# A nanobody against spider prefoldin subunit 4

The target was prefoldin subunit 4 from Araneoidea spiders, part of a chaperone that handles newly made proteins. The site lay on its helices, a surface mixing charged, polar and hydrophobic side chains.

Target sequence: MTAKSDTDMHVSFEDQQKINKFARHNARLDDIVEELKSKENELQALEDAESDLMLSEDKDKITFRIGDVFVFVSVDDAQQMIEEKKENVSLDAKALRDQQAAVKQMITRIKFIFNSKFH

Starting nanobody: QVQLVESGGGLVQAGGSLRLSCAASESFDDDTSMGWFRQAPGPEREFVATIIFLNDATYYRNSVKGRFTISRDNAKNTVYLQMNNMKPEDTAVYYCAAGRLISRVGVEFYDYWGQGTQVTVSS

Computed backbone of the complex, before any changes:
Amino acid sequence: MTAKSDTDMHVSFEDQQKINKFARHNARLDDIVEELKSKENELQALEDAESDLMLSEDKDKITFRIGDVFVFVSVDDAQQMIEEKKENVSLDAKALRDQQAAVKQMITRIKFIFNSKFH
Amino acid sequence: QVQLVESGGGLVQAGGSLRLSCAASESFDDDTSMGWFRQAPGPEREFVATIIFLNDATYYRNSVKGRFTISRDNAKNTVYLQMNNMKPEDTAVYYCAAGRLISRVGVEFYDYWGQGTQVTVSS
């Protein structure tokens, strides 16, 4: 640990690491906004699929899409699959909103440290 | 190049407990998420639990909430999954995963994966 002097007003290694972290967190905030929109759209699609399932004329067997694969399942099995997927998407959205708040707090602390040190 | 090594899997009777460990070959900074996924017979790995290093926030699949606890030991670069009151439906290969601050359910957001450890719960 080096003693600070008048000639040591330049950016330290620790300060450079904070700058790098600031850039990563700023980029992360932009990504979170897009991911939240994606999760909201996915939840709506799952709700629409659930509604379509309730309107199906053949309740015993339907074609259900999992990624790129179609399977034959009962209406009850399809409903359970939709509910599990909705749970997962909702957990992701909650985690993303919590991450957004935590990242904003981290960015504010970094900005405060920088303004106090470098004006 | 980061390696994750799981340990602690095995056979347990219903109602019993197991503790899984995931040791990382390098330390992670505070924008890391680490978590556990599991795969029973079937096509998908399912989310179990995650811990966000930024603030140690934890998230759990609803079916394990209250029974499983994720934690970490930063000095040992290790994440733990304490599994209590285990049920036969908990039988699976459990995988440790690590990534950046990303969605904890989507496997595509995790960059590093362990080899998996078998957990079997007898009735």
């Amino acid at each position: 640990m080096t003693a600070k002097s008048d000639t040591d007003m330049h950016v330290s290694f620790e300060d450079q690491q904070k700058i790098n972290k600031f850039a990563r967190h700023n980029a992360r905030l932009d990504d979170i906004v897009e991911e939240l929109k994606s999760k909201e759209n996915e939840l709506q699609a799952l709700e629409d699929a659930e509604s379509d399932l309730m309107l199906s004329e053949d309740k015993d067997k339907i074609t259900f899409r999992i990624g790129d694969v179609f399977v034959f399942v009962s209406v009850d099995d399809a409903q359970q699959m939709i509910e599990e997927k909705k749970e997962n998407v909702s957990l992701d959205a909650k985690a993303l909103r919590d991450q957004q708040a935590a990242v904003k707090q981290m960015i504010t602390r970094i900005k405060f440290i920088f303004n106090s040190k470098f004006h | 190049q980061v390696q994750l090594v799981e340990s602690g899997g095995g056979l347990v009777q219903a109602g019993g407990s197991l503790r899984l460990s995931c040791a990382a070959s390098e330390s992670f900074d505070d924008d890391t998420s680490m978590g556990w996924f599991r795969q029973a017979p079937g096509p998908e790995r399912e989310f179990v639990a995650t811990i966000i290093f930024l603030n140690d926030a934890t998230y759990y699949r609803n079916s394990v909430k209250g029974r499983f606890t994720i934690s970490r030991d930063n000095a040992k670069n290790t994440v733990y999954l304490q599994m209590n009151n285990m049920k036969p439906e908990d039988t699976a290969v459990y995988y440790c995963a690590a990534g950046r601050l990303i969605s904890r359910v989507g496997v595509e957001f995790y960059d590093y994966w362990g080899q998996g450890t078998q957990v079997t719960v007898s009735s």

All structures and binding outcomes here are predictions, with no experimental measurements behind them. Numbering runs sequentially along each chain, without an antibody scheme.

## The charged contacts and CDR2

The first variant was Arg104Asn + Phe109Val, in CDR3. Arg104 had formed a salt bridge and a backbone hydrogen bond with target Asp92, while Phe109 grazed target Glu35. Computed binding stayed about level, and the starting design remained the current lead. The pose shifted, leaving Asn104 brushing target Arg28 and Val109 without a steady partner. New CDR1 salt bridges may have offset the losses.

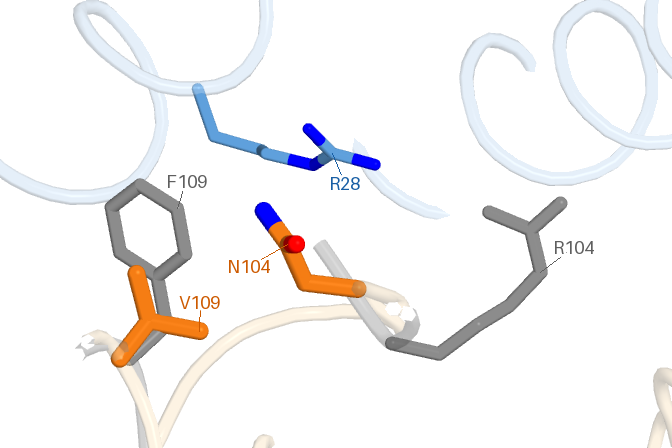
Arg104Asn + Phe109Val near target Arg28, with the old binder laid onto the new pose; old side chains are gray, new ones orange and target residues blue. Dashes in these pictures mark polar contacts in a single prediction; some don't hold up in repeat predictions, and the text doesn't count them.

Leu54Asp + Arg104Gly changed the CDR2 leucine resting on target Ala102 and the arginine paired with target Asp92. The calculation disfavored it and found no reliable pose. Charge on a hydrophobic contact or added loop flexibility could each have been responsible.

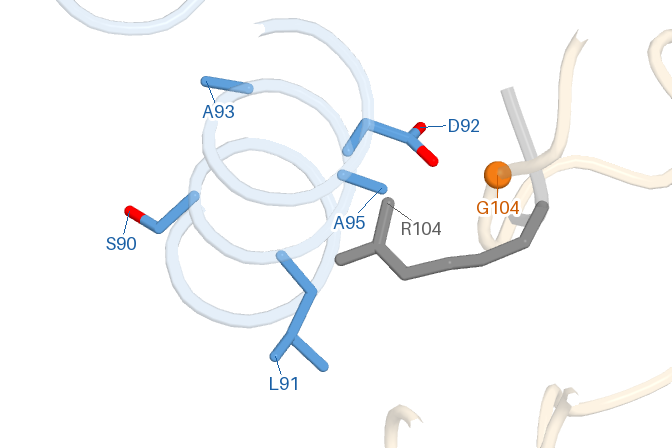
Arg104Gly with target Leu91, Asp92 and Ala95.

In Asp29Gln + Val105Phe, the old aspartate had paired with target Arg24, and the valine had lain against target Asn88 while its backbone bonded to Asp92. Computed binding fell sharply. No dependable pose emerged, but a lost charge pair and a crowding ring were both plausible costs.

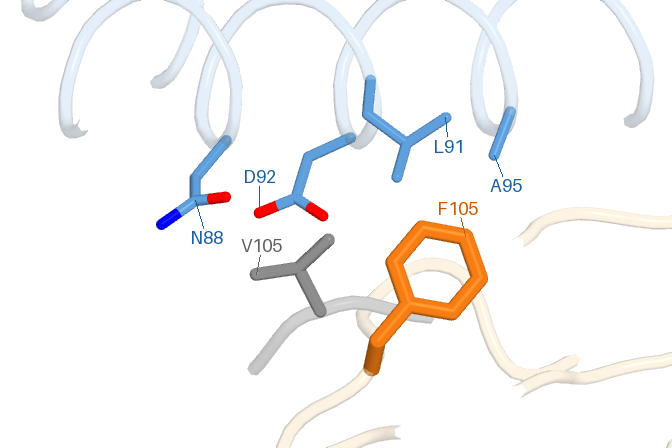
Val105Phe with target Asn88, Leu91, Asp92 and Ala95.

Tyr59His replaced a CDR2 ring that lay on target Ala95 and Asp98 and hydrogen bonded to the latter. The model saw little difference, so the current lead stayed. Histidine, also a polar ring, preserved those contacts and added target Lys94, although binder Val105 left target Asn88.

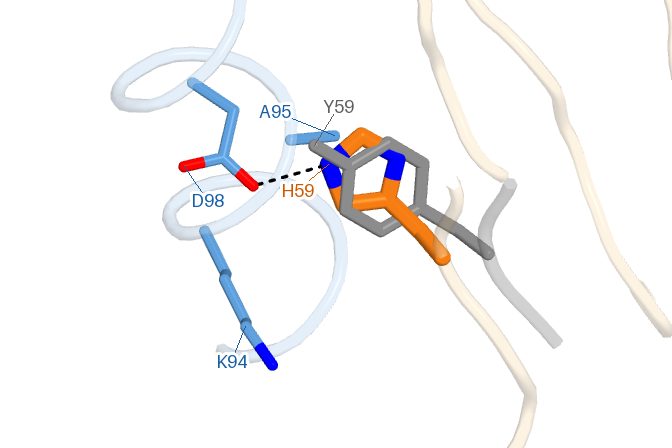
Tyr59His with target Lys94, Ala95 and Asp98.

Asp30His + Ser103Val altered a salt bridge to target Lys21 and a glancing contact with target Asp92. By the model, this variant was far less likely to bind. It had no trustworthy pose, and the effects of losing a charge and a hydroxyl could not be separated.

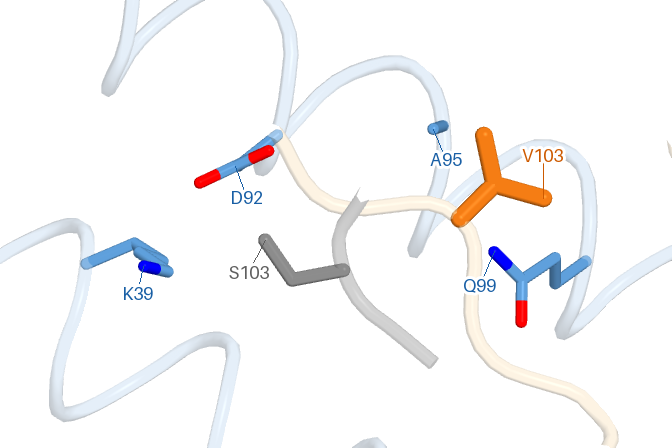
Ser103Val laid onto the earlier pose, with target Lys39, Asp92, Ala95 and Gln99.

Asp29Gln alone revisited the partner of target Arg24. Computed binding went down, with no settled pose. Neutral glutamine cannot form a salt bridge, suggesting that the charge mattered here. The steeper drop in the earlier pair hinted that Val105Phe carried its own cost.

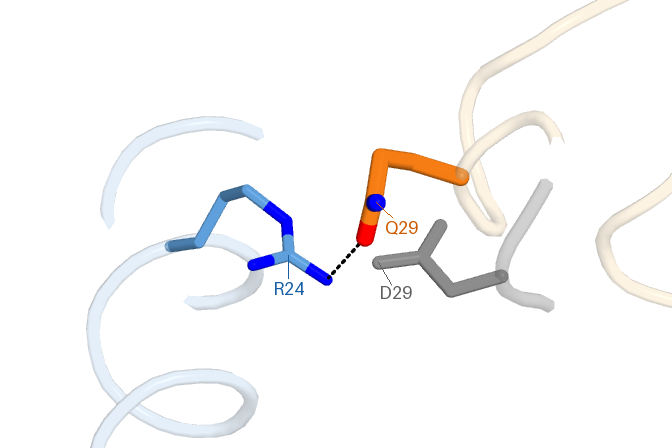
Asp29Gln with target Arg24.

Leu54Val shortened the side chain touching target Ala102. The calculation disfavored it and could not place the nanobody confidently. Valine is also hydrophobic, so leucine's reach or shape probably mattered.

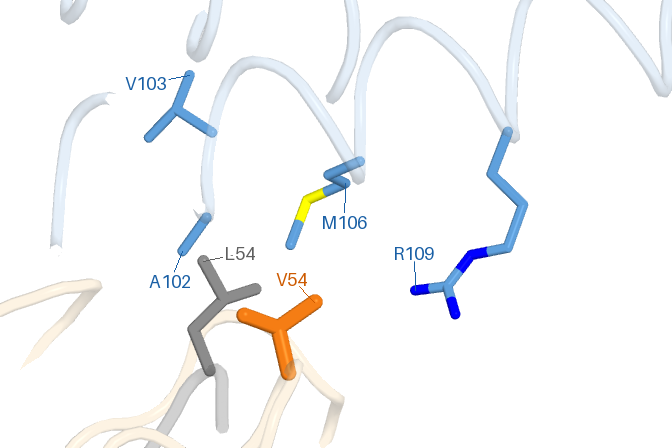
Leu54Val with target Ala102, Val103, Met106 and Arg109.

Asp31Trp + Phe109Tyr changed another salt bridge to target Arg24 and the ring skimming target Glu35. Computed binding went up, and this became the current lead. Tyr109 hydrogen bonded to target Lys39, while Trp31 had no consistent contact. Binder Ile52 and Leu54 settled onto target Gln99, and binder Asp30 lost target Lys21. The new hydroxyl and closer CDR2 packing may have helped, but neither mutation was tested alone.

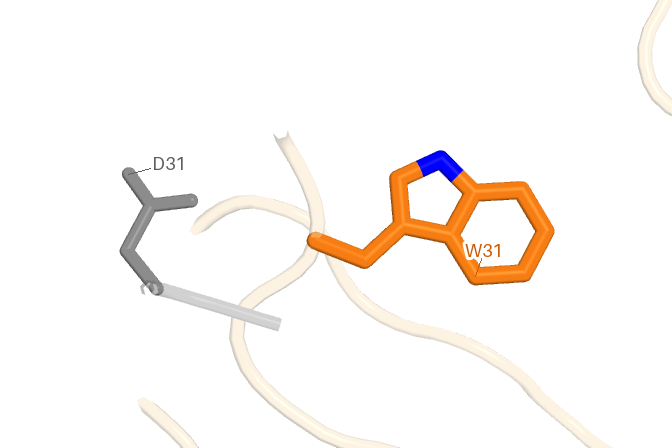
Asp31Trp, with the old binder laid onto the new pose and no target residue close enough to draw.

## CDR2 and CDR3 along the helices

Tyr59Ser removed a ring that now covered target Lys94 and Ala95 and bonded to Asp98. The variant was less likely to bind, by the model. Serine hydrogen bonded to Lys94, but the pose moved, and binder Ile102 lost target Asp31 and Ile32. A hydroxyl without the ring apparently could not hold the same arrangement.

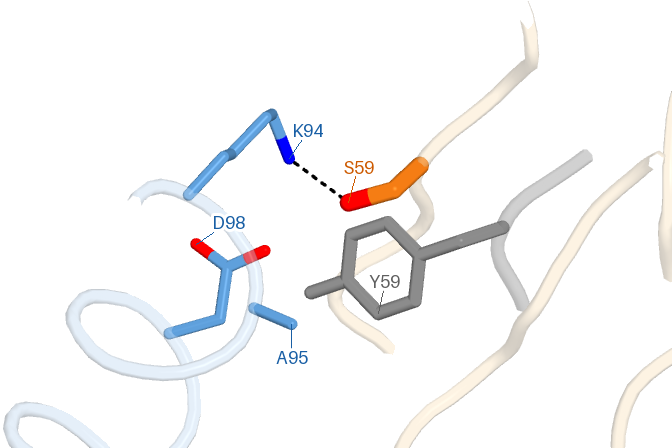
Tyr59Ser with target Lys94, Ala95 and Asp98.

Leu54Phe + Ile102Thr touched two packing sites: Leu54 against target Gln99 and Met106, and Ile102 against target Asp31, Ile32 and Leu96. The calculation strongly disfavored the pair and gave no reliable pose. Phenylalanine may have been too bulky, or threonine too small and polar.

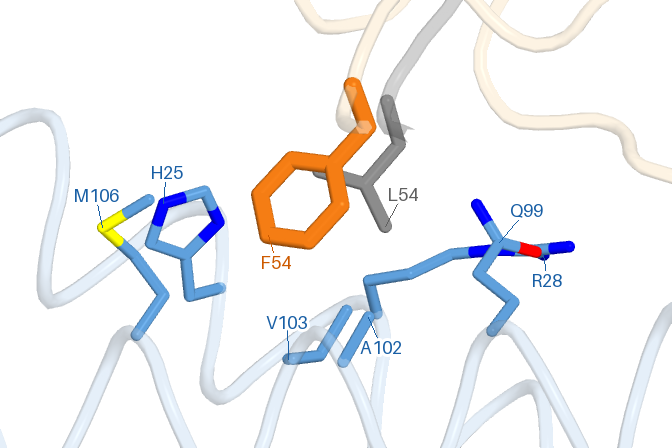
Leu54Phe with target residues including Gln99, Ala102, Val103 and Met106.

Tyr59Arg + Arg104Lys exchanged the ring over target Lys94 and Ala95, along with an arginine that now touched target Asp92 and formed a salt bridge with Glu35. Computed binding dropped steeply, leaving no credible pose. Arginine at 59 could have been repelled by Lys94, though either mutation might explain the result.

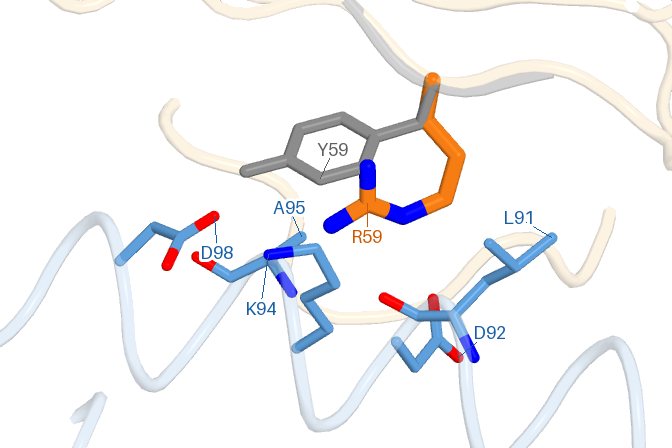
Tyr59Arg laid onto the earlier pose, with target residues including Lys94, Ala95 and Asp98.

Tyr59Gln + Arg104Lys altered the same contacts, with a neutral amide at 59. It too was far less likely to bind in the model, and its pose was unresolved. Repulsion at 59 could not explain both pairs, which shared the lysine and the loss of the ring.

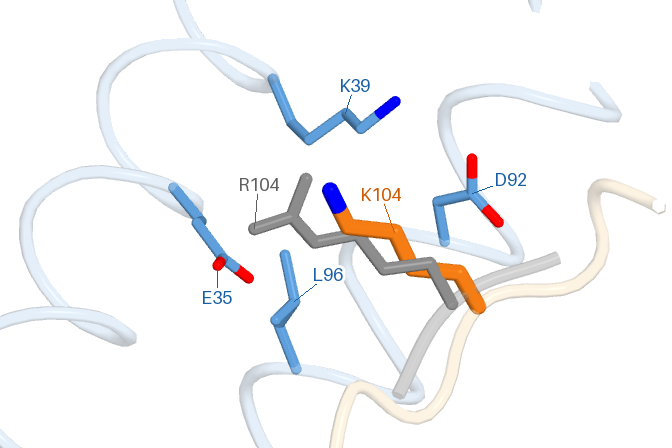
Arg104Lys with target Glu35, Lys39, Asp92 and Leu96.

Ile52Leu moved a branch in the side chain resting on target Gln99. Computed binding went down a long way. Leucine still touched Gln99, while binder Ile102 gained that contact and lost target Asp31. These small changes did not explain so large a drop.

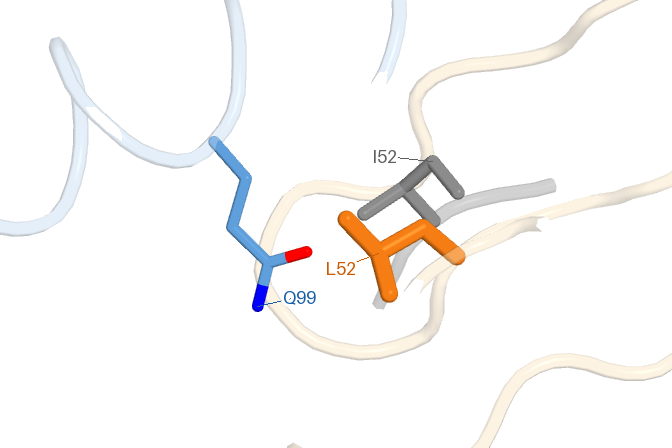
Ile52Leu with target Gln99.

Ile52Glu + Ile102Leu replaced the isoleucines on target Gln99 and on target Asp31, Ile32 and Leu96. The pair was heavily disfavored by the calculation. Glu52 added a hydrogen bond to Gln99, Leu102 traded Asp31 for target Arg28 and Glu35, and binder Leu54 lost Gln99. Contacts remained plentiful, so isoleucine's shape may have mattered at one or both positions.

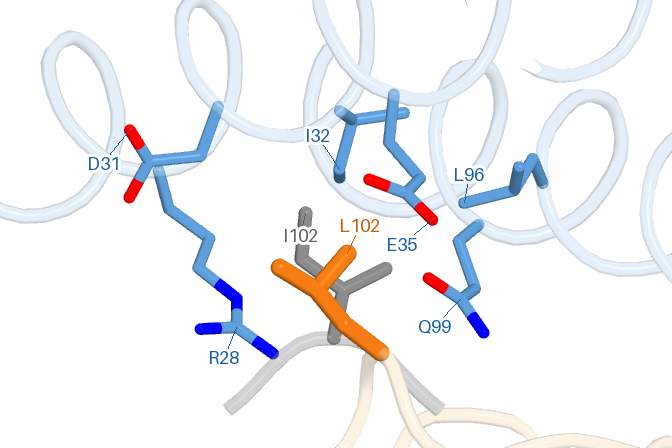
Ile102Leu with target Arg28, Asp31, Ile32, Glu35, Leu96 and Gln99.

Tyr59Leu + Val105Asn changed the tyrosine bonded to target Asp98 and the valine nestled against target Asn88, Leu91 and Asp92. Computed binding fell substantially, with no convincing pose. Leucine cannot make the side-chain hydrogen bond, and asparagine probably suited Leu91 poorly; either could have contributed.

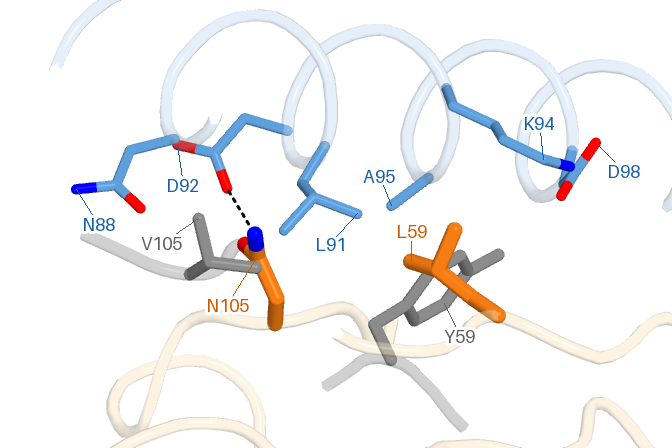
Val105Asn + Tyr59Leu with target Asn88, Leu91, Asp92, Lys94, Ala95 and Asp98.

Tyr59His returned, now in the current lead, where tyrosine contacted target Lys94, Ala95 and Asp98. This time the model rated binding far less likely and found no stable pose. Histidine had been tolerated before Asp31Trp + Phe109Tyr, so the newer arrangement seemed to depend more on tyrosine.

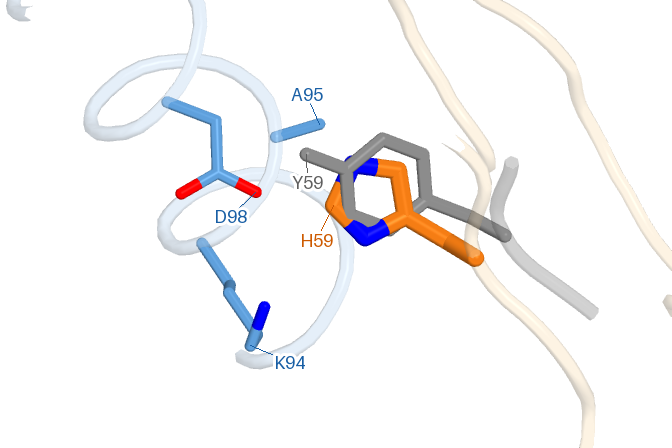
Tyr59His with target Lys94, Ala95 and Asp98.

## CDR3 beside target Asp92

Arg104His + Gly106Ala replaced the arginine contacting target Glu35 and Asp92 and a glycine just brushing Asp92. Computed binding declined. His104 lay on target Ala95 and made a backbone hydrogen bond to Asp92, while Ala106 had no regular partner. Binder Leu54 lost target Gln99 and binder Ile102 lost target Asp31, perhaps because one of the mutations reshaped the loop.

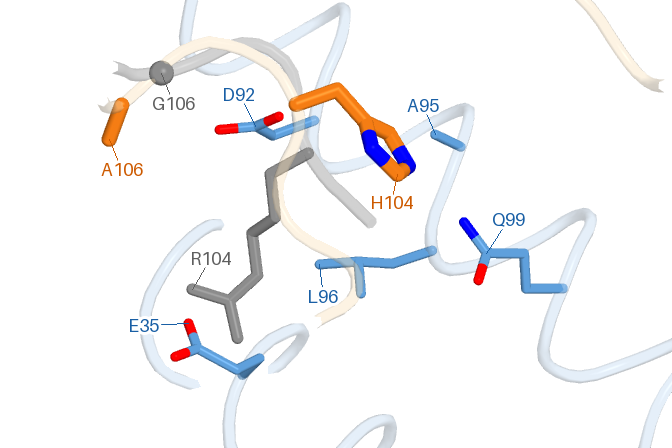
Arg104His + Gly106Ala with target Glu35, Asp92, Ala95, Leu96 and Gln99.

Arg104Ile on its own gave up the salt bridge to target Glu35. The calculation favored it, making it the current lead. Ile104 sat on target Ala95 and bonded to Asp92 through its backbone. Histidine had made those contacts too, so they were not the whole explanation. A compact hydrophobic side chain may have fitted better while sparing the neighboring packing.

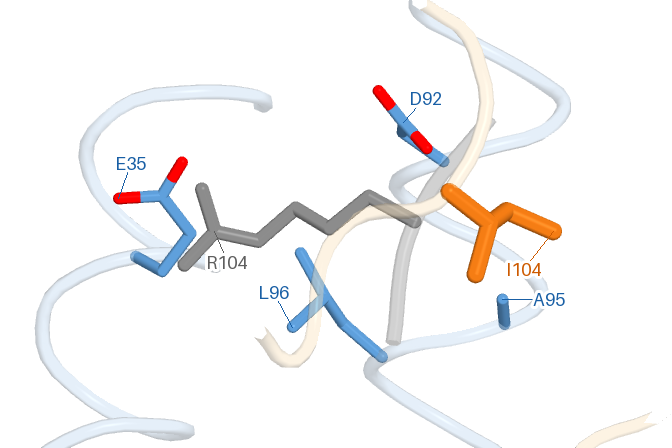
Arg104Ile with target Glu35, Asp92, Ala95 and Leu96.

## The whole interface

The best design carried Asp31Trp + Arg104Ile + Phe109Tyr. Its computed binding was far above that of the start, with moderate confidence in the interface.

Final sequence: QVQLVESGGGLVQAGGSLRLSCAASESFDDWTSMGWFRQAPGPEREFVATIIFLNDATYYRNSVKGRFTISRDNAKNTVYLQMNNMKPEDTAVYYCAAGRLISIVGVEYYDYWGQGTQVTVSS

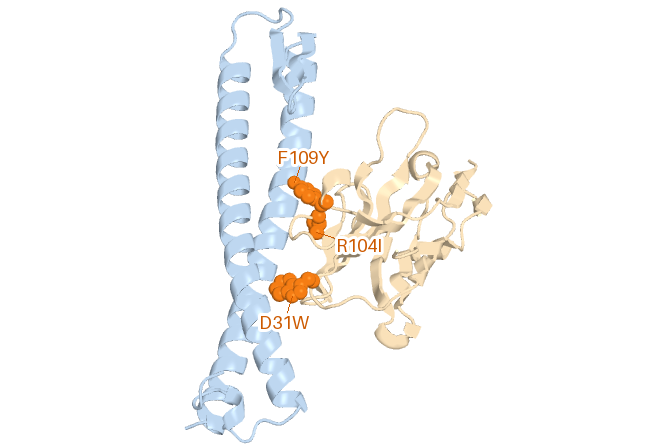
The final complex, with the target pale blue, the binder pale orange and side chains that differ from the start as orange spheres.

The predictions favored closely fitting aliphatic side chains at the center. Binder Ile52 and Leu54 covered target Gln99, with Leu54 extending to Ala102 and Met106. Binder Ile102 reached target Ile32 and Leu96, while Ile104 and Val105 covered target Ala95 and Leu91, respectively, and both bonded to Asp92 through their backbones.

Around that center, the model favored tyrosine at 59, for packing and a hydrogen bond to target Asp98. The favored pair of Tyr109 and Trp31 supplied a bond to target Lys39 and, in the final structure, packing on target His25, Arg28 and Val103. Binder Ser103 bonded to target Glu35, and framework residues Phe47 and Asn62 met target Leu91 and Glu87.

The calculations argued against replacing Tyr59 in this arrangement, shortening Leu54 or changing Ile52 even to leucine. Neutralizing Asp29 was disfavored in the starting design, and variants altering Ile102 or Val105 fared poorly, though always with a second mutation. Salt bridges were not all worth keeping: at 104, the predictions preferred isoleucine to arginine, even beside acidic target residues.